# Reshaping an antibody against a DUF1905 protein

A phenylalanine sits on a strand of this bacterial DUF1905 domain-containing protein, offering an antibody Fv a hydrophobic ring amid charged neighbours.

Target: MTNAPRRFTGTLTESGSRAFVELPFDPDDAWGPKDRHYVAGHVGGRRFRGVLDRTALGFVLPLGPAWRRDNGIVPGATIDVELVPEGPLVESLDADIATALDAAPKAGSLFRSIAPFYRKNFVRWITSAKRPETRSARIAEMVNLLATGKIER

Starting Fv: VH: QVQLVQSGGEVKKPGASVKVSCKASGYTYTDLAISWVRQAPGQGLEWMGWIREKFGRTKYAQKVQGRVSMTIDTHTSTANMELRSLRSDDTAVYYCAKPSTNGTSYFGGGAMDVWGQGTTVTVSS VL: DVVMTQSPLSLPVTLGQPASISCRSSQSLLGGFFPNLLSWFQQRPGQSPRRLIYKASNRDSGVPDRFSGSGSGTDFTLKISRVEAEDVGVYYCMQAAHGPATFGGGTKVEIK

All structures and outcomes here are computed, not measured, and real binding may differ. Numbering is sequential along each chain. Binder residues are marked VH or VL, and unmarked residues belong to the target.

Initially that ring, Phe20, touches VH Phe107, VL Phe33 and VL Phe34, while Glu22 forms salt bridges with VH Arg52 and VH Lys54. This Fv is the first working design.

## VH Thr104→Gly

Does this CDR-H3 side chain matter?

Prediction: The rank is essentially unchanged. Threonine only grazes Thr13 and Glu14, so there seems little to lose. Glycine makes no lasting contact, although the VH Gly108 backbone gains a hydrogen bond to Ser15. Threonine stays.

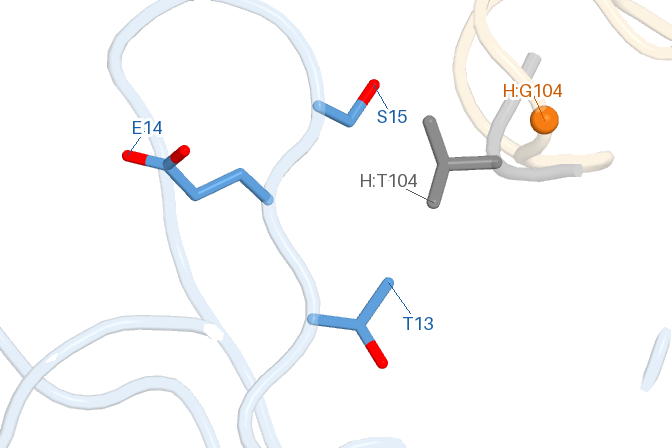
VH Thr104→Gly near Thr13, Glu14 and Ser15, with the old residue gray, the new orange and the target blue. In every panel, a dashed line is a polar contact in that particular model; the text goes by what most predictions agree on, which may be fewer bonds.

## VH Arg57→Gly

What follows from removing a CDR-H2 arginine?

Prediction: The variant ranks lower and is dropped. Arginine hydrogen-bonds to the Leu23 backbone and rests against Pro24. It may anchor the loop, but the glycine variant cannot be placed reliably, leaving its contacts uncertain.

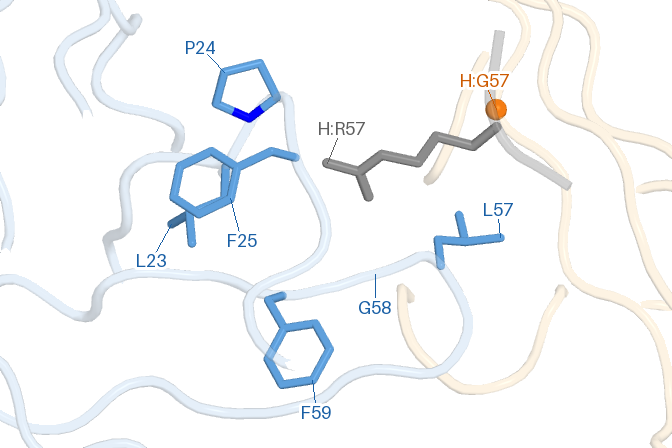
VH Arg57→Gly, overlaid on the earlier pose near Leu23 and Pro24.

## VH Gly109→Glu

How does CDR-H3 take an added carboxylate?

Prediction: The modelled interface improves. Glycine has no stable partner, whereas glutamate reaches Ser15 with a hydrogen bond. VH Asn102 also bonds to the Glu14 backbone, and the VH Phe107 backbone to Ser15, suggesting a better-seated loop. The mutation is kept.

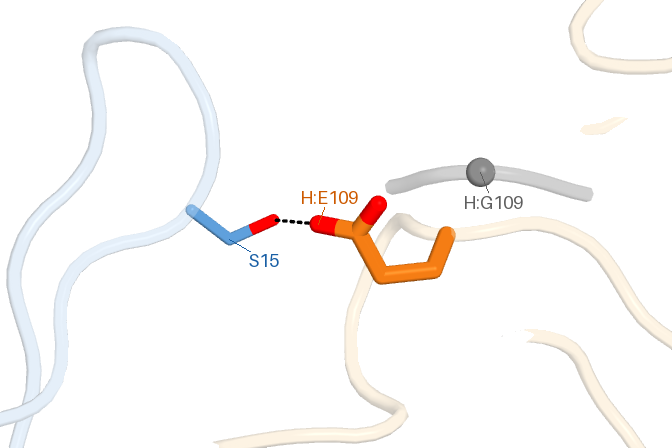
VH Gly109→Glu beside Ser15.

## VH Phe55→Asp

What if an acid replaces this CDR-H2 ring?

Prediction: Predicted affinity decreases. Phenylalanine lies against Glu22 and Pro24, while aspartate finds no hold, perhaps repelled by Glu22. The newly gained bonds to Glu14 and Ser15 also vanish. Phenylalanine stays.

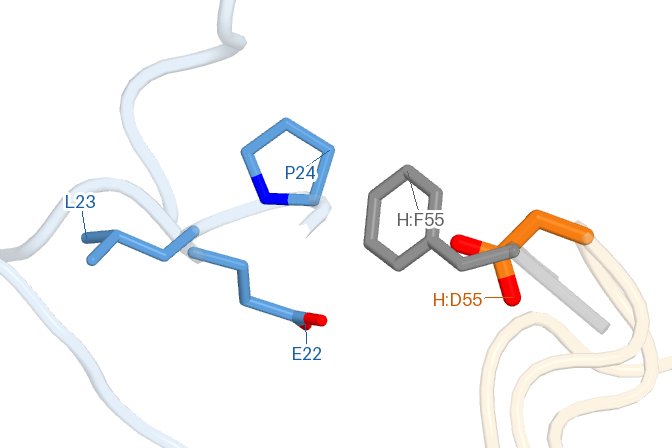
VH Phe55→Asp near Glu22, Leu23 and Pro24.

## VH Gly108→Leu

What does hydrophobic bulk do here in CDR-H3?

Prediction: This variant ranks higher and becomes the working design. Glycine merely brushes Ser15. Leucine nestles among Phe20, Glu22, Thr55 and Leu57, with a backbone-to-backbone hydrogen bond to Ala56. Covering this patch plausibly outweighs the losses, which include VH Phe107's contact with Phe20.

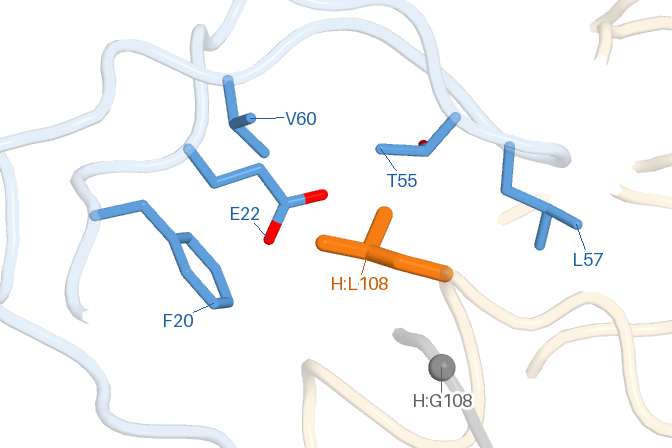
VH Gly108→Leu near Phe20, Glu22, Thr55 and Leu57, with the old binder overlaid on the new pose.

## VH Thr104→Ile / VL Phe33→Ser

What happens when CDR-H3 becomes more hydrophobic and CDR-L1 more polar?

Prediction: The modelled interface deteriorates sharply, and neither mutation is kept. VH Ile104 retains threonine's contacts with Thr13 and Phe20 and adds Glu22. VL Ser33 hydrogen-bonds to Asp53 but gives up the ring's broad packing, including Phe20, Val60 and Pro62. VH Leu108 also loses its Ala56 bond. Lost hydrophobic cover is a likely cause, though neither mutation is tested alone.

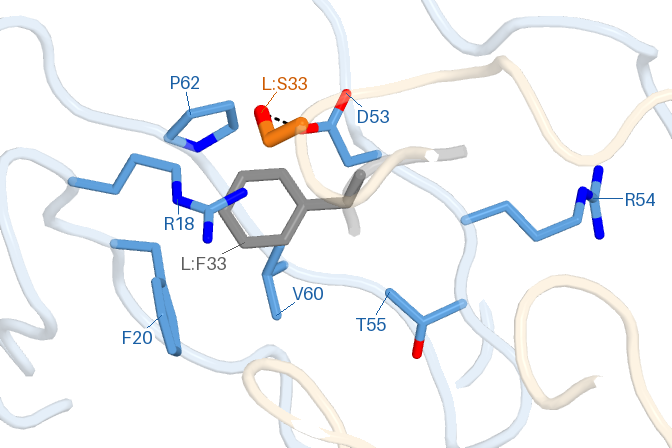
VL Phe33→Ser among Arg18, Phe20, Asp53, Val60 and Pro62.

## VL Gly32→Ile / VL Phe33→Ile

How do adjacent isoleucines fare in CDR-L1?

Prediction: Predicted affinity increases, and both are carried forward. Where glycine had no regular contact, VL Ile32 meets Arg36, Val51 and Asp53. VL Ile33 preserves much of the ring's packing, including Phe20 and Pro62. The pose shifts, and the backbones of both isoleucines and VL Phe34 hydrogen-bond to Asp53, while VH Leu108 leaves Phe20 and Thr55. The credit belongs to the pair.

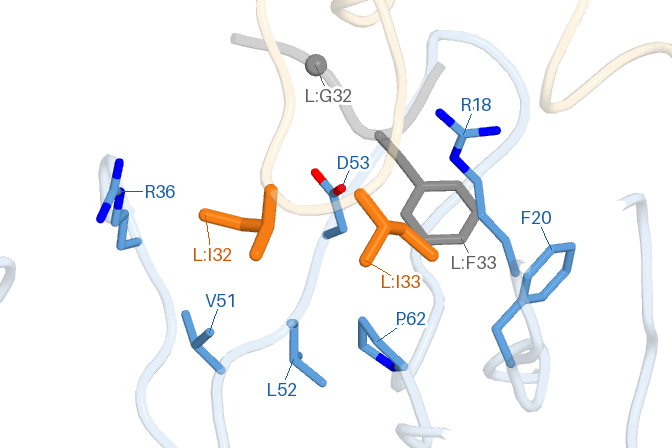
VL Gly32→Ile / VL Phe33→Ile near Phe20, Arg36, Val51, Asp53 and Pro62.

## VL Ile32→Phe

How does a ring compare with the branched chain?

Prediction: It ranks lower. Phenylalanine keeps Val51 and Asp53 but trades Arg36 for Pro62. Isoleucine, whose shape may fit better beside Arg36, is retained.

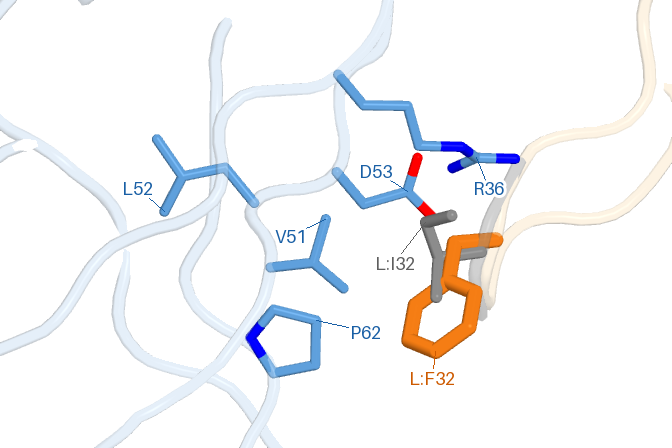
VL Ile32→Phe near Arg36, Val51, Asp53 and Pro62.

## VH Leu108→Lys / VL Gly99→Asp

What do new charges in CDR-H3 and CDR-L3 bring?

Prediction: Predicted affinity decreases, so both are discarded. VH Leu108 now touches Ser15 and Arg18. Lysine keeps only Ser15, possibly avoiding the arginine's like charge. VL Asp99, like glycine, just skims Thr55 and Ala56. Elsewhere, VH Lys54 loses its salt bridge and VL Phe34 its packing against Asp53 and Arg54. Either mutation could be responsible.

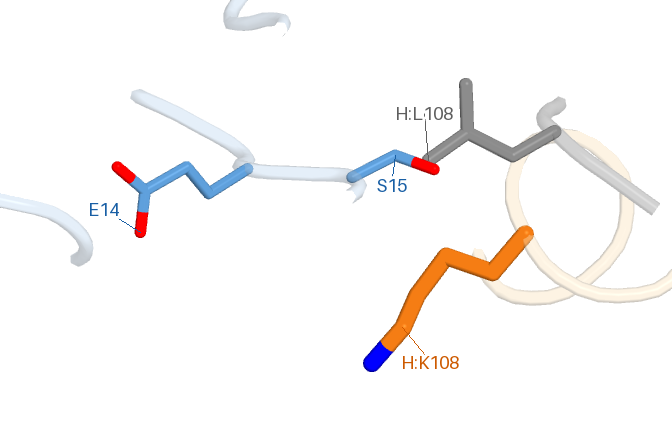
VH Leu108→Lys near Glu14 and Ser15, with the old binder overlaid on the new pose.

## VH Tyr106→Phe

Does this CDR-H3 hydroxyl contribute?

Prediction: The variant ranks about level. Tyrosine touches Leu57 and phenylalanine has no persistent contact, so that interaction appears dispensable. Tyrosine remains.

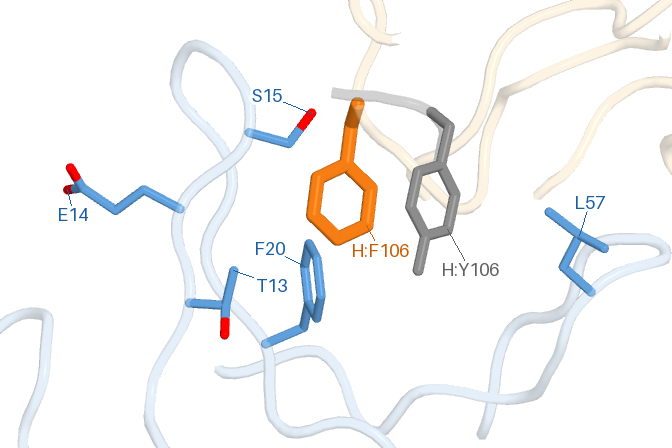
VH Tyr106→Phe with Ser15, Phe20 and Leu57.

## VH Thr104→Arg

What does a long, positive side chain do here?

Prediction: Predicted affinity holds steady. Arginine leans on Thr13 just as threonine does, gaining no salt bridge, and is not adopted.

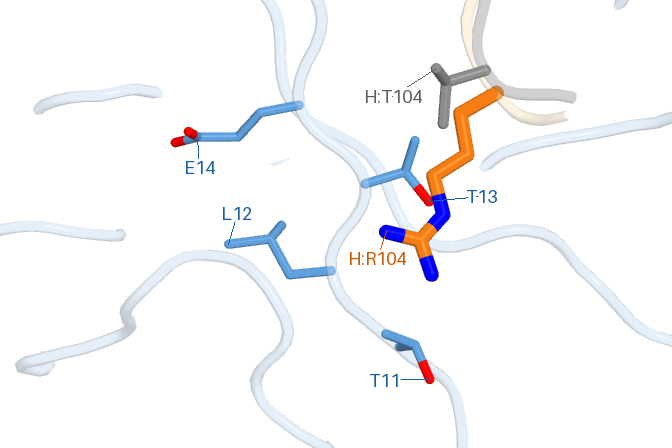
VH Thr104→Arg near Thr13 and Glu14.

## VL His98→Tyr

What comes of a larger ring in CDR-L3?

Prediction: The rank scarcely moves. Histidine lightly touches Arg54, Thr55 and Ala56. Tyrosine settles against Arg54, apparently adding too little to matter. Histidine stays.

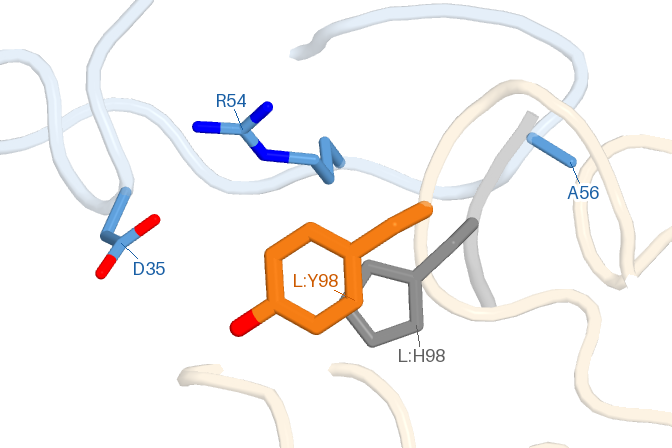
VL His98→Tyr near Asp35, Arg54 and Ala56.

## VL Ala97→Tyr

How does tyrosine fare one position earlier?

Prediction: The modelled interface improves, giving a new working design. Alanine only fringes Arg54, Thr55 and Ala56. Tyrosine packs against Asp53 and Arg54, hydrogen-bonds to Asp53 and pairs its backbone with that of Ala56. A ring with a polar tip seems to suit this charged stretch. VH Leu108 also regains Phe20.

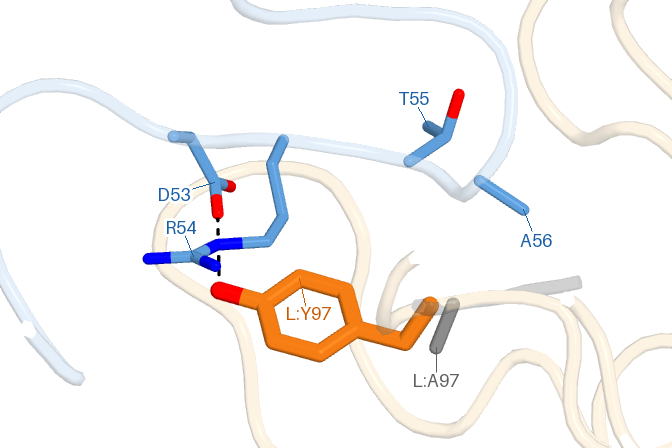
VL Ala97→Tyr beside Asp53, Arg54, Thr55 and Ala56.

## VL Phe34→Val / VL Tyr97→Leu

What if both aromatics become aliphatic?

Prediction: The modelled interface deteriorates. Backbone bonds to Asp53 and Ala56 survive, but VL Val34 no longer reaches Arg18, Phe20, Arg54 or Val60, and VL Leu97 lacks tyrosine's hold on Asp53 and Arg54. New CDR-H3 contacts apparently cannot compensate. The mutations' effects cannot be separated, and both rings stay.

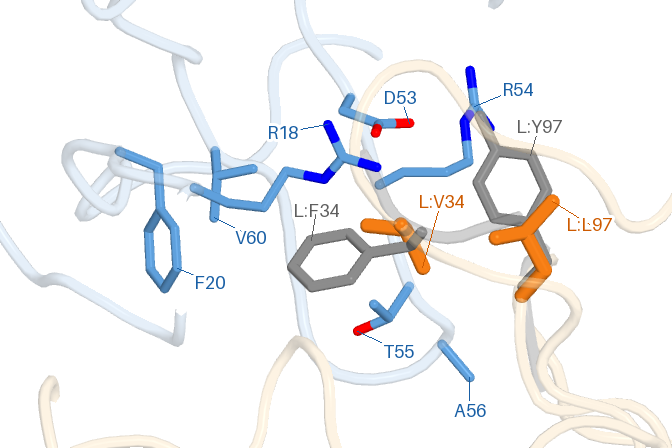
VL Phe34→Val / VL Tyr97→Leu near Phe20, Asp53, Arg54 and Ala56.

## VH Thr104→Asp

What does a negative charge do at this position?

Prediction: The rank is much the same. Threonine by now has no consistent contact, and aspartate hardly reaches Arg18. VH Arg57 gains a bond to the Leu23 backbone while VH Leu108 loses Phe20. The working design stands.

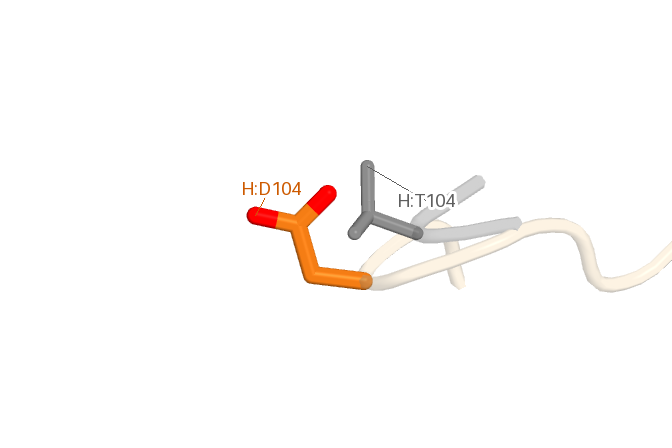
VH Thr104→Asp, with no target residue close enough to show.

## What this target wants

The best design combines VH Gly108→Leu / VH Gly109→Glu / VL Gly32→Ile / VL Phe33→Ile / VL Ala97→Tyr. It ranks far higher than the start, and its interface is predicted with confidence.

Final Fv: VH: QVQLVQSGGEVKKPGASVKVSCKASGYTYTDLAISWVRQAPGQGLEWMGWIREKFGRTKYAQKVQGRVSMTIDTHTSTANMELRSLRSDDTAVYYCAKPSTNGTSYFLEGAMDVWGQGTTVTVSS VL: DVVMTQSPLSLPVTLGQPASISCRSSQSLLGIIFPNLLSWFQQRPGQSPRRLIYKASNRDSGVPDRFSGSGSGTDFTLKISRVEAEDVGVYYCMQAYHGPATFGGGTKVEIK

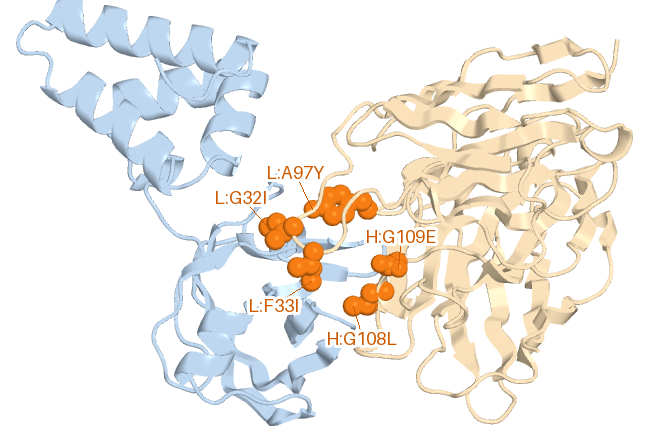
The final complex, with the target pale blue, the binder pale orange and the mutated side chains as orange spheres.

The predictions favor hydrophobic cover over Phe20, supplied by VL Ile33, VL Phe34 and VH Leu108, with branched VL Ile32 beside Arg36 and Val51. They also favor hydrogen bonds to Asp53 from the CDR-L1 backbone and VL Tyr97, and glutamate at VH 109, which ends up in a salt bridge with Arg18.

In CDR-H2, they favor keeping VH Phe55 against Pro24, alongside the basic residues that pair with Glu22. VH Arg57 is preferred to glycine, although its contacts come and go.

VH 104 tolerates varied side chains without benefit, and the ring swaps at VH 106 and VL 98 change little. The predictions discourage aspartate at VH 55 and phenylalanine at VL 32. With less certainty, because the mutations come in pairs, they also discourage serine at VL 33, smaller aliphatics at VL 34 and VL 97, and VH Lys108 combined with VL Asp99.